Student: The target is a DUF600 domain-containing protein from Comamonadaceae.

Target sequence: MEHPTPESQQLLLALCQALRQDPGLIAPGAAWHKLIVVGVQGKGHSRMYGYRFDAQGEDEAVSPDDGHAQDALRHLQQAMQAEHPAGRAWQACLIRLGSDGRFGVEFEYDNAQRWAVTPANYQQRVQEFAHMPV

Starting binder: NKKSYERLKKALEKLRKLAKKLAKAKDDEEREEIIKELIKVLEKYKENIENPDDEEYFEILKITLFWILLAPGGAKRLGVKIIPEN

A model of the two together, with the target as the first chain:
Amino acid sequence: MEHPTPESQQLLLALCQALRQDPGLIAPGAAWHKLIVVGVQGKGHSRMYGYRFDAQGEDEAVSPDDGHAQDALRHLQQAMQAEHPAGRAWQACLIRLGSDGRFGVEFEYDNAQRWAVTPANYQQRVQEFAHMPV
Amino acid sequence: NKKSYERLKKALEKLRKLAKKLAKAKDDEEREEIIKELIKVLEKYKENIENPDDEEYFEILKITLFWILLAPGGAKRLGVKIIPEN
Repeated sequence: MEHPTPESQQLLLALCQALRQDPGLIAPGAAWHKLIVVGVQGKGHSRMYGYRFDAQGEDEAVSPDDGHAQDALRHLQQAMQAEHPAGRAWQACLIRLGSDGRFGVEFEYDNAQRWAVTPANYQQRVQEFAHMPV
Repeated sequence: NKKSYERLKKALEKLRKLAKKLAKAKDDEEREEIIKELIKVLEKYKENIENPDDEEYFEILKITLFWILLAPGGAKRLGVKIIPEN
């Protein structure tokens, strides 16, 4: 089967909707062009953070204001794990969301820190995110 | 490890409360005092590290503190949720 399951497709759509509706990620009325969100699913916790870019490329570091996006991400992870032939769960994901409705997602199974933003790397990391196409 | 998990949970709760106070700080002096309290949460946690889970969780707390300072508009939830382990 070349298509993801209906459940995974629905959960990914729900995740994107939750991201667009989170006022911490996209402030009501804010002009925005691209949102980059990283989700990290760890033992007993989840982390979600990101950067919002306007049409001029100006960035703002953001994090979710409520728990709906993180719940949606957890549900997606659980469904993808259940579908995985070896029972593996990804450890991090990067979600690219455009104001025009396009989106992309990438999952990391082996390195939870692949897209980490730290005091040592944050200036470089934000430039990497700024240049990512949706 | 339930003991490590409970230590992480308590530390995150303290960080959440302080991040909410930071978002409401009226001037730089209040902000600095709250930042000192945030740092103390991490210092206290570090004193109680007993195992590799505690070490991993300390790294999460350090990144969480950095993100609180970087993204104050979203500080209310910190972008971290606790998920119970069975």

Every structure and every effect on binding discussed here is computed, not measured.

The first candidate makes the binder mutations W67T, L70I and I82Q. What do the original residues touch, and what happens?

Tutor: Binder Trp67 rests against target Tyr49, Gly50, Tyr51, Ala61 and Val117 and hydrogen-bonds to the Val62 backbone. Leu70 touches target Ala61, while Ile82 grazes target Gly44 and His45. The modelled interface deteriorates, leaving no reliable pose. Losing the broad tryptophan ring is a plausible cause, though three residues change together. The starting binder remains the template.

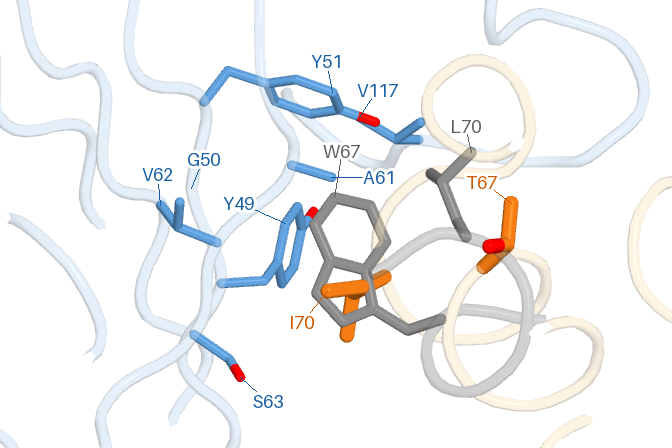
W67T and L70I near target Tyr49, Tyr51 and Ala61, with old side chains gray, new ones orange and target residues blue. Only one of the repeated predictions is pictured each time, with dashes for its possible hydrogen bonds; the text goes by what most predictions agree on, which may be fewer bonds.

Student: What about K81H with I83L?

Tutor: Binder Lys81 pairs backbones with target Ser46, touches Gln70 and forms a salt bridge with Asp71, close to the like-charged Arg74. Ile83 pairs backbones with target Gly44 and also contacts His45 and Arg74. Here the modelled interface deteriorates and the binder's placement becomes uncertain. Histidine, shorter and mostly neutral, may forfeit the salt bridge.

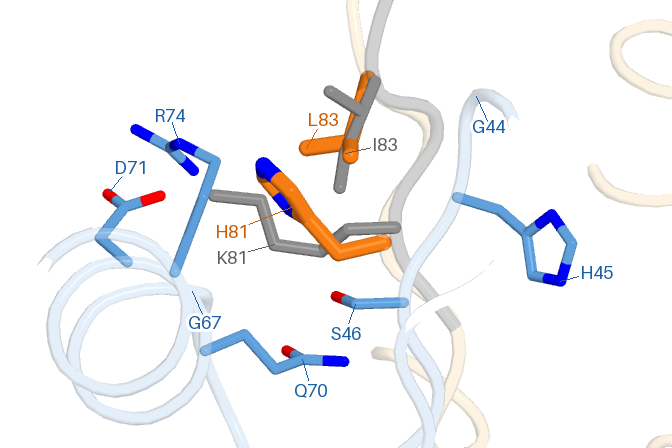
K81H and I83L beside target Gly44, Ser46, Asp71 and Arg74.

Student: How do Y57W and A71W fare?

Tutor: Binder Tyr57 brushes target Lys43 and His45, and Ala71 sits against target Ala61 and Val62. With both replaced, the modelled interface deteriorates. No dependable pose emerges, but tryptophan may be too bulky for the alanine's space.

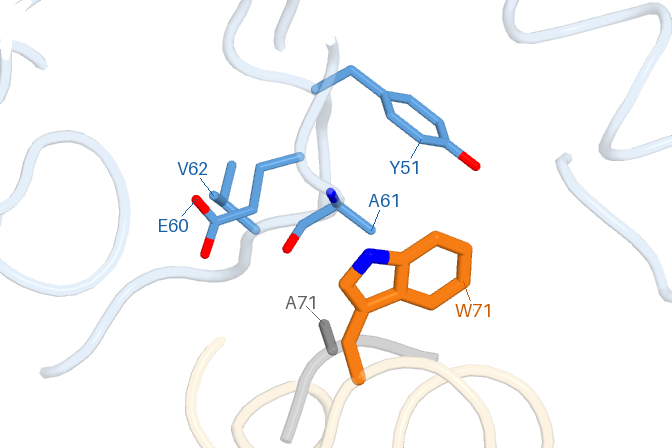
A71W laid onto the template's pose, near target Tyr51, Ala61 and Val62.

Student: And R77N alone?

Tutor: Arg77, in a binder loop, lies against target Asp65 and Asp66. The modelled interface improves. Asn77 hydrogen-bonds to target Gln70 and the Asp66 backbone, suggesting that a short amide fits here better than a long, flexible cation. This candidate becomes the template.

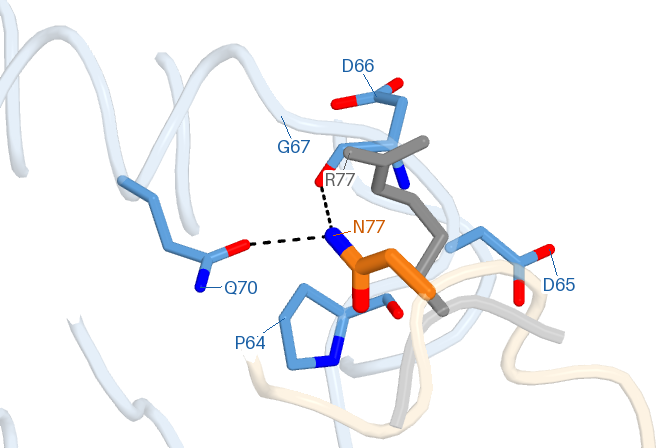
R77N beside target Asp65, Asp66 and Gln70.

Student: What does L70I do by itself?

Tutor: Leu70, on the binder's third helix, contacts target Ala61. The modelled interface is essentially unchanged. Isoleucine touches the same alanine, so either hydrophobic shape seems acceptable. The template keeps leucine.

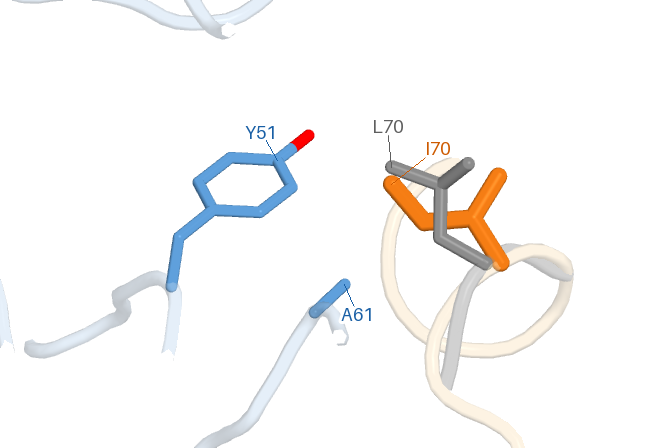
L70I near target Tyr51 and Ala61.

Student: Suppose G74K, L78K and V80Y come together?

Tutor: These binder residues make only glancing contacts: Gly74 with target Asp65, Leu78 with target Ser63, and Val80 with target Ser46, Arg47 and Gln70. The modelled interface deteriorates sharply, with no trustworthy pose. The new side chains might distort the binder's loop and adjoining strand, but none can be singled out.

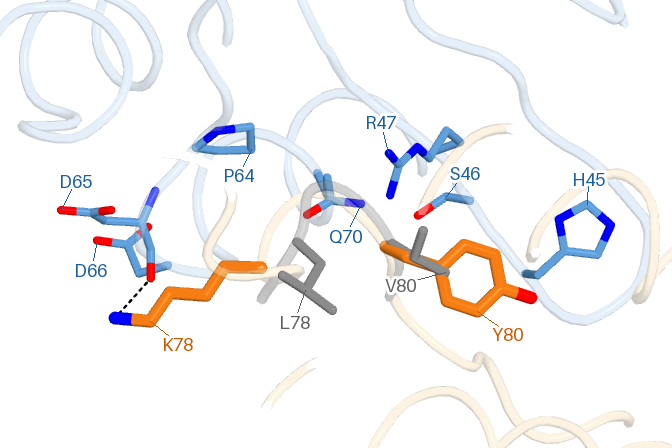
V80Y and L78K near target Ser46, Arg47, Asp65 and Gln70.

Student: What follows from F66R and A75L?

Tutor: Binder Phe66 covers target Val117, Thr118, Pro119 and Tyr122, and Ala75 touches target Ser63. There is a large deterioration in the modelled interface, and the pose is unresolved. Either a positive charge on that largely nonpolar patch or crowding by leucine could be responsible.

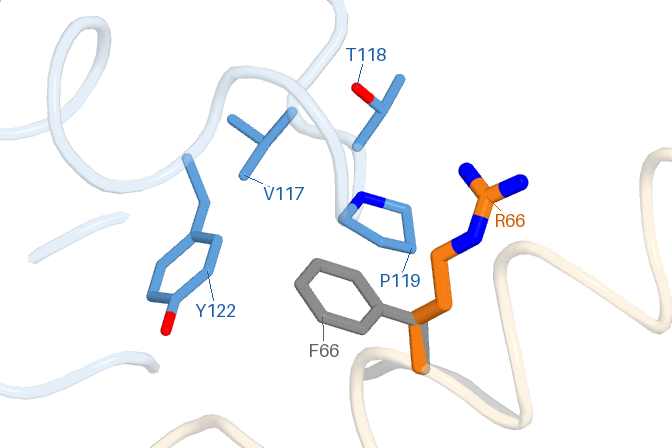
F66R laid onto the template's pose, near target Val117, Pro119 and Tyr122.

Student: How about E56W, I63M and N77D?

Tutor: In the template, binder Glu56 skims target His45 and Ile63 skims target Arg47, while Asn77 bonds to target Gln70 and the Asp66 backbone. The modelled interface deteriorates, without a clear placement. Target Asp65 and Asp66 may repel the new aspartate, although the other mutations could contribute.

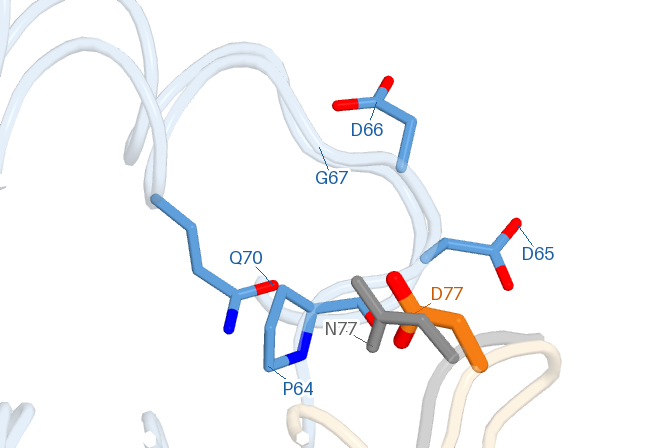
N77D beside target Asp65, Asp66 and Gln70.

Student: And E56S with W67L?

Tutor: Binder Glu56 only just reaches target His45, whereas Trp67 spans the target strands bearing Tyr49, Tyr51 and Ala61. The modelled interface deteriorates greatly, and no convincing pose remains. Leucine is hydrophobic but smaller and lacks the ring NH that donates a hydrogen bond, which probably matters.

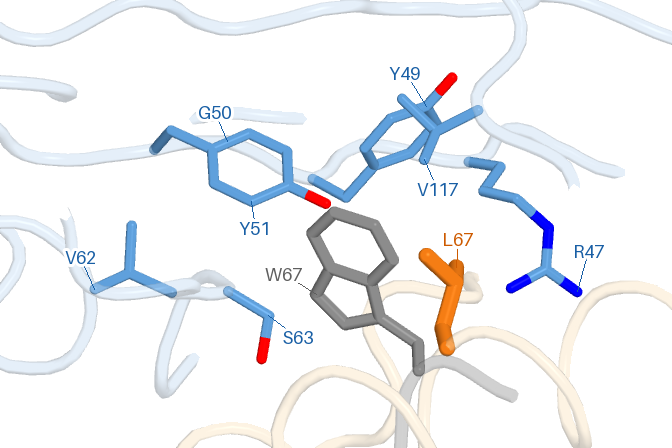
W67L near target Tyr49, Tyr51, Val62 and Val117.

Student: What happens with Y5L, I63S and F66V?

Tutor: Binder Tyr5 and Ile63 lightly touch target Gly44 and Arg47, respectively, and Phe66 covers the patch around target Pro119. Overall, the modelled interface holds level. Leu5 meets target Gly44, Ser63 hydrogen-bonds to target Arg47 and the Val117 backbone, and Val66 retains target Thr118, Pro119 and Tyr122. Binder Tyr57 gains a bond to the target Lys43 backbone, but some contacts with target Ala61 and Gln70 disappear. Gains and losses may cancel, and the template stays.

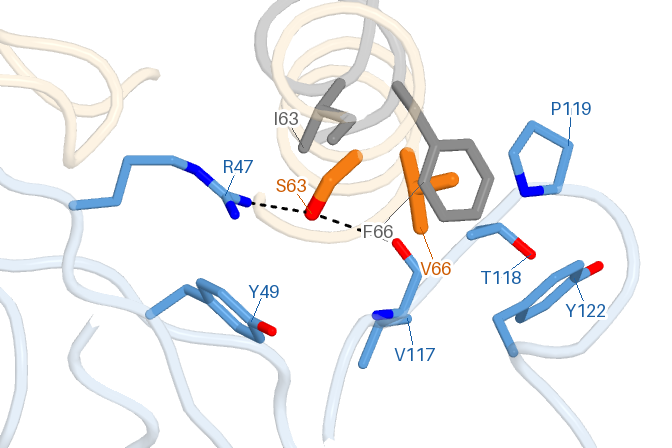
F66V and I63S near target Arg47, Val117 and Pro119.

Student: What about L70K?

Tutor: Binder Leu70 leans on the methyl group of target Ala61. With lysine, the modelled interface deteriorates and cannot be placed reliably. Since isoleucine is tolerated, the likely problem is charge in a nonpolar contact.

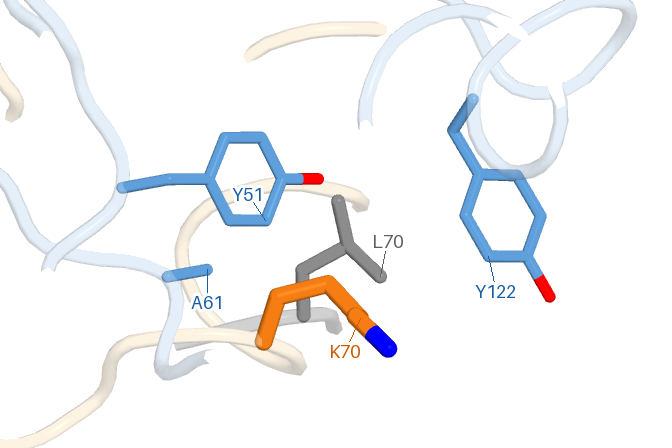
L70K near target Tyr51, Ala61 and Tyr122.

Student: And F66D?

Tutor: Binder Phe66 lies across target Val117, Thr118, Pro119 and Tyr122. The modelled interface comes out about the same. The new aspartate touches only Pro119, while binder Leu70 leaves target Ala61 for Val117, Thr118 and Pro119. That shift may compensate, even though binder Trp67 loses target Gly50 and Asn77 loses its bond to target Asp66. The ring appears replaceable, but the template retains it.

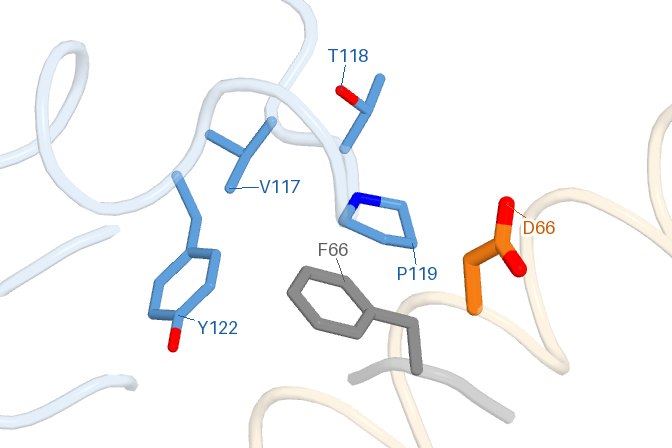
F66D beside target Val117, Thr118, Pro119 and Tyr122.

Student: How does the candidate with W67Y and I82Y do?

Tutor: Binder Trp67 nestles by target Tyr49 and Tyr51 and bonds to the Val62 backbone; Ile82 grazes target Gly44 and His45. The modelled interface deteriorates severely, with no credible pose. Tyrosine may not reproduce tryptophan's shape and bonding geometry, though I82Y could also hurt.

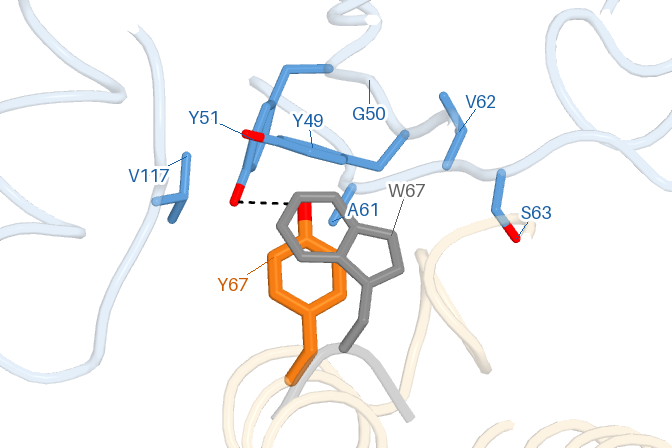
W67Y near target Tyr49, Tyr51 and Val62.

Student: What if F66W, L70K and N77D are combined?

Tutor: Binder Phe66 contacts the target's Pro119 patch, Leu70 its Ala61, and Asn77 its Asp66 and Gln70. A steep deterioration of the modelled interface follows, and the pose is uncertain. L70K is already unfavorable alone; a larger ring or an acid near the target's aspartates may add to the damage.

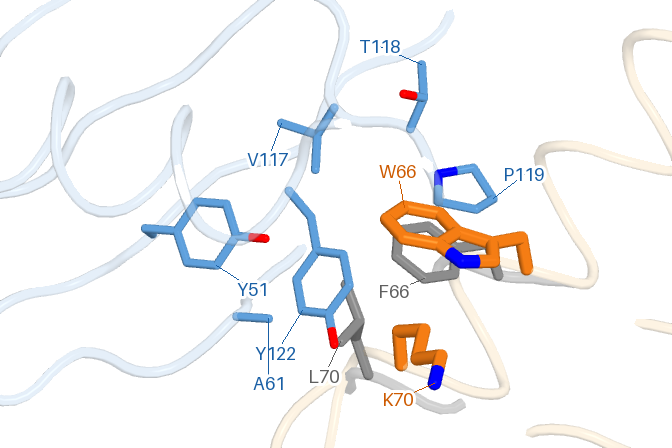
F66W and L70K near target Ala61, Pro119 and Tyr122.

Student: What does W67M do alone?

Tutor: Binder Trp67 reaches from target Tyr49, Gly50 and Tyr51 to Ala61, Val62 and Val117. The modelled interface deteriorates drastically, leaving no settled pose. This isolates the tryptophan's importance: a flexible hydrophobic chain apparently cannot replace its flat surface and hydrogen bond.

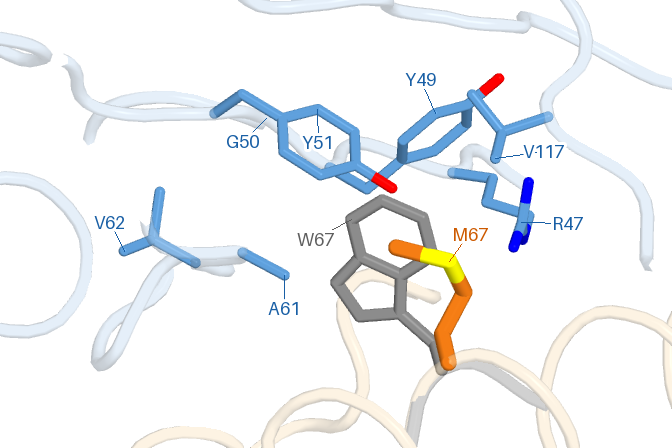
W67M near target Tyr49, Tyr51, Ala61 and Val62.

Student: And Y57N, W67Q and N77G?

Tutor: Binder Tyr57 brushes target Lys43 and His45, Trp67 occupies the site around target Tyr49, and Asn77 bonds to target Asp66 and Gln70. The modelled interface deteriorates heavily, with placement in doubt. Glutamine can donate a hydrogen bond but offers no ring, so losing tryptophan may be explanation enough.

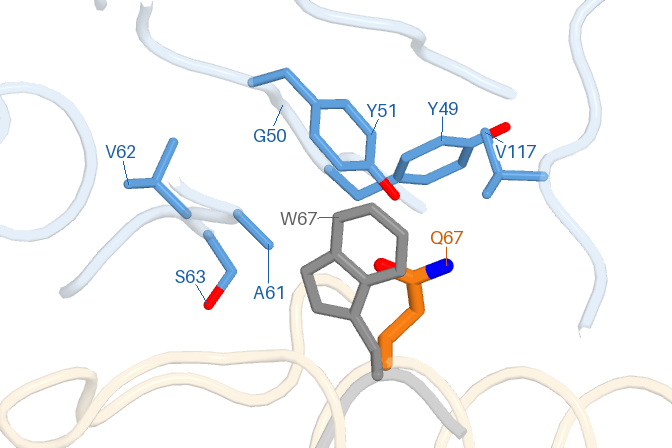
W67Q near target Tyr49, Tyr51 and Val62.

Student: What comes of I63L with E85L?

Tutor: Binder Ile63 hardly reaches target Arg47, and Glu85, in the tail, has no consistent partner. The modelled interface improves greatly. Leu63 settles against target Arg47 and Leu85 against target Lys43. That lysine also gains a salt bridge with binder Asp53 and, through its backbone, a hydrogen bond with binder Tyr57, while Asn77 loses its bond to target Gln70. Arginine and lysine have long hydrocarbon stems, which plausibly suit leucine. The two effects cannot be separated, and both mutations enter the template.

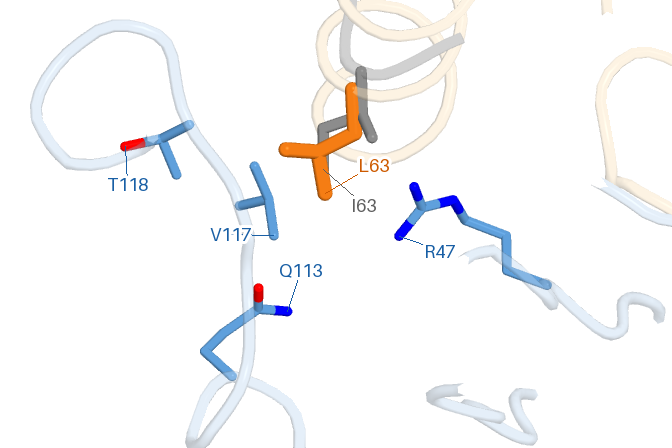
I63L near target Arg47, Val117 and Thr118.

Student: How about Y5Q, I60N and I83Y?

Tutor: In this template, binder Tyr5 rests on target Gly44 and Ile60 on target His45. Ile83 pairs backbones with target Gly44 and also touches His45, Ser46 and Arg74. The modelled interface improves. Gln5 hydrogen-bonds to the target Gly44 backbone, and Asn60 to target His45. Tyr83 keeps the backbone pairing and adds bonds to target Asp71 and the backbones of Gln70 and Asp71. Elsewhere, binder Glu56 bonds to the target Lys43 backbone, Trp67 bonds to target Ser63, and Lys81 is no longer close to target Arg74. Polar groups seem to suit this polar edge, though no single mutation can claim the gain. All three are kept.

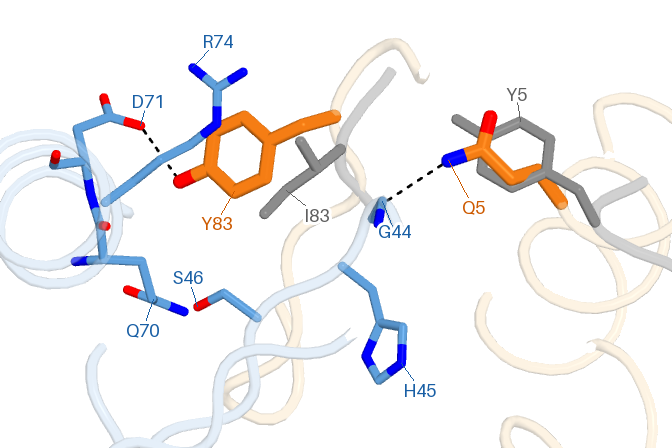
I83Y and Y5Q near target Gly44, His45, Gln70 and Asp71.

Student: Which design is best overall?

Tutor: The one carrying Y5Q, I60N, I63L, R77N, I83Y and E85L. Its modelled interface is greatly improved over the start and is predicted with confidence.

Final binder: NKKSQERLKKALEKLRKLAKKLAKAKDDEEREEIIKELIKVLEKYKENIENPDDEEYFENLKLTLFWILLAPGGAKNLGVKIYPLN

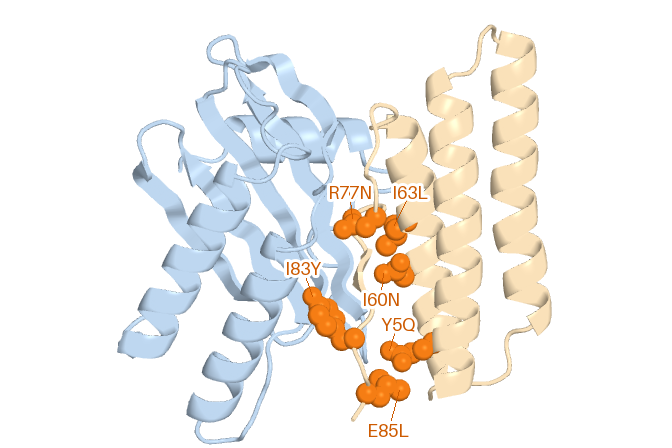
The whole final complex, with the target pale blue, the binder pale orange and side chains that differ from the start as orange spheres.

Student: So what does this target want from a binder?

Tutor: The predictions favor tryptophan at binder position 67, lying against target Tyr49, Gly50, Tyr51, Ala61 and Val117 and bonding to the Val62 backbone. They also favor a strand-like edge, where the backbones of binder Gly79, Lys81 and Tyr83 pair with target Met48, Ser46 and Gly44, with a salt bridge from Lys81 to target Asp71.

Around that core, they prefer asparagine at binder position 77, near the target's acidic loop. Judging from grouped mutations, they also prefer leucines at 63 and 85 against target Arg47 and Lys43, and hydrogen-bonding side chains at 5, 60 and 83 facing target Gly44, His45 and Asp71. Binder position 70 suits leucine or isoleucine, while 66 is more forgiving than its contacts suggest.

The predictions argue against replacing Trp67 or putting lysine at 70. More tentatively, because other mutations accompany them, they disfavor arginine at binder position 66, aspartate at 77, and bulky replacements for the binder's small loop residues Ala71, Gly74 and Ala75.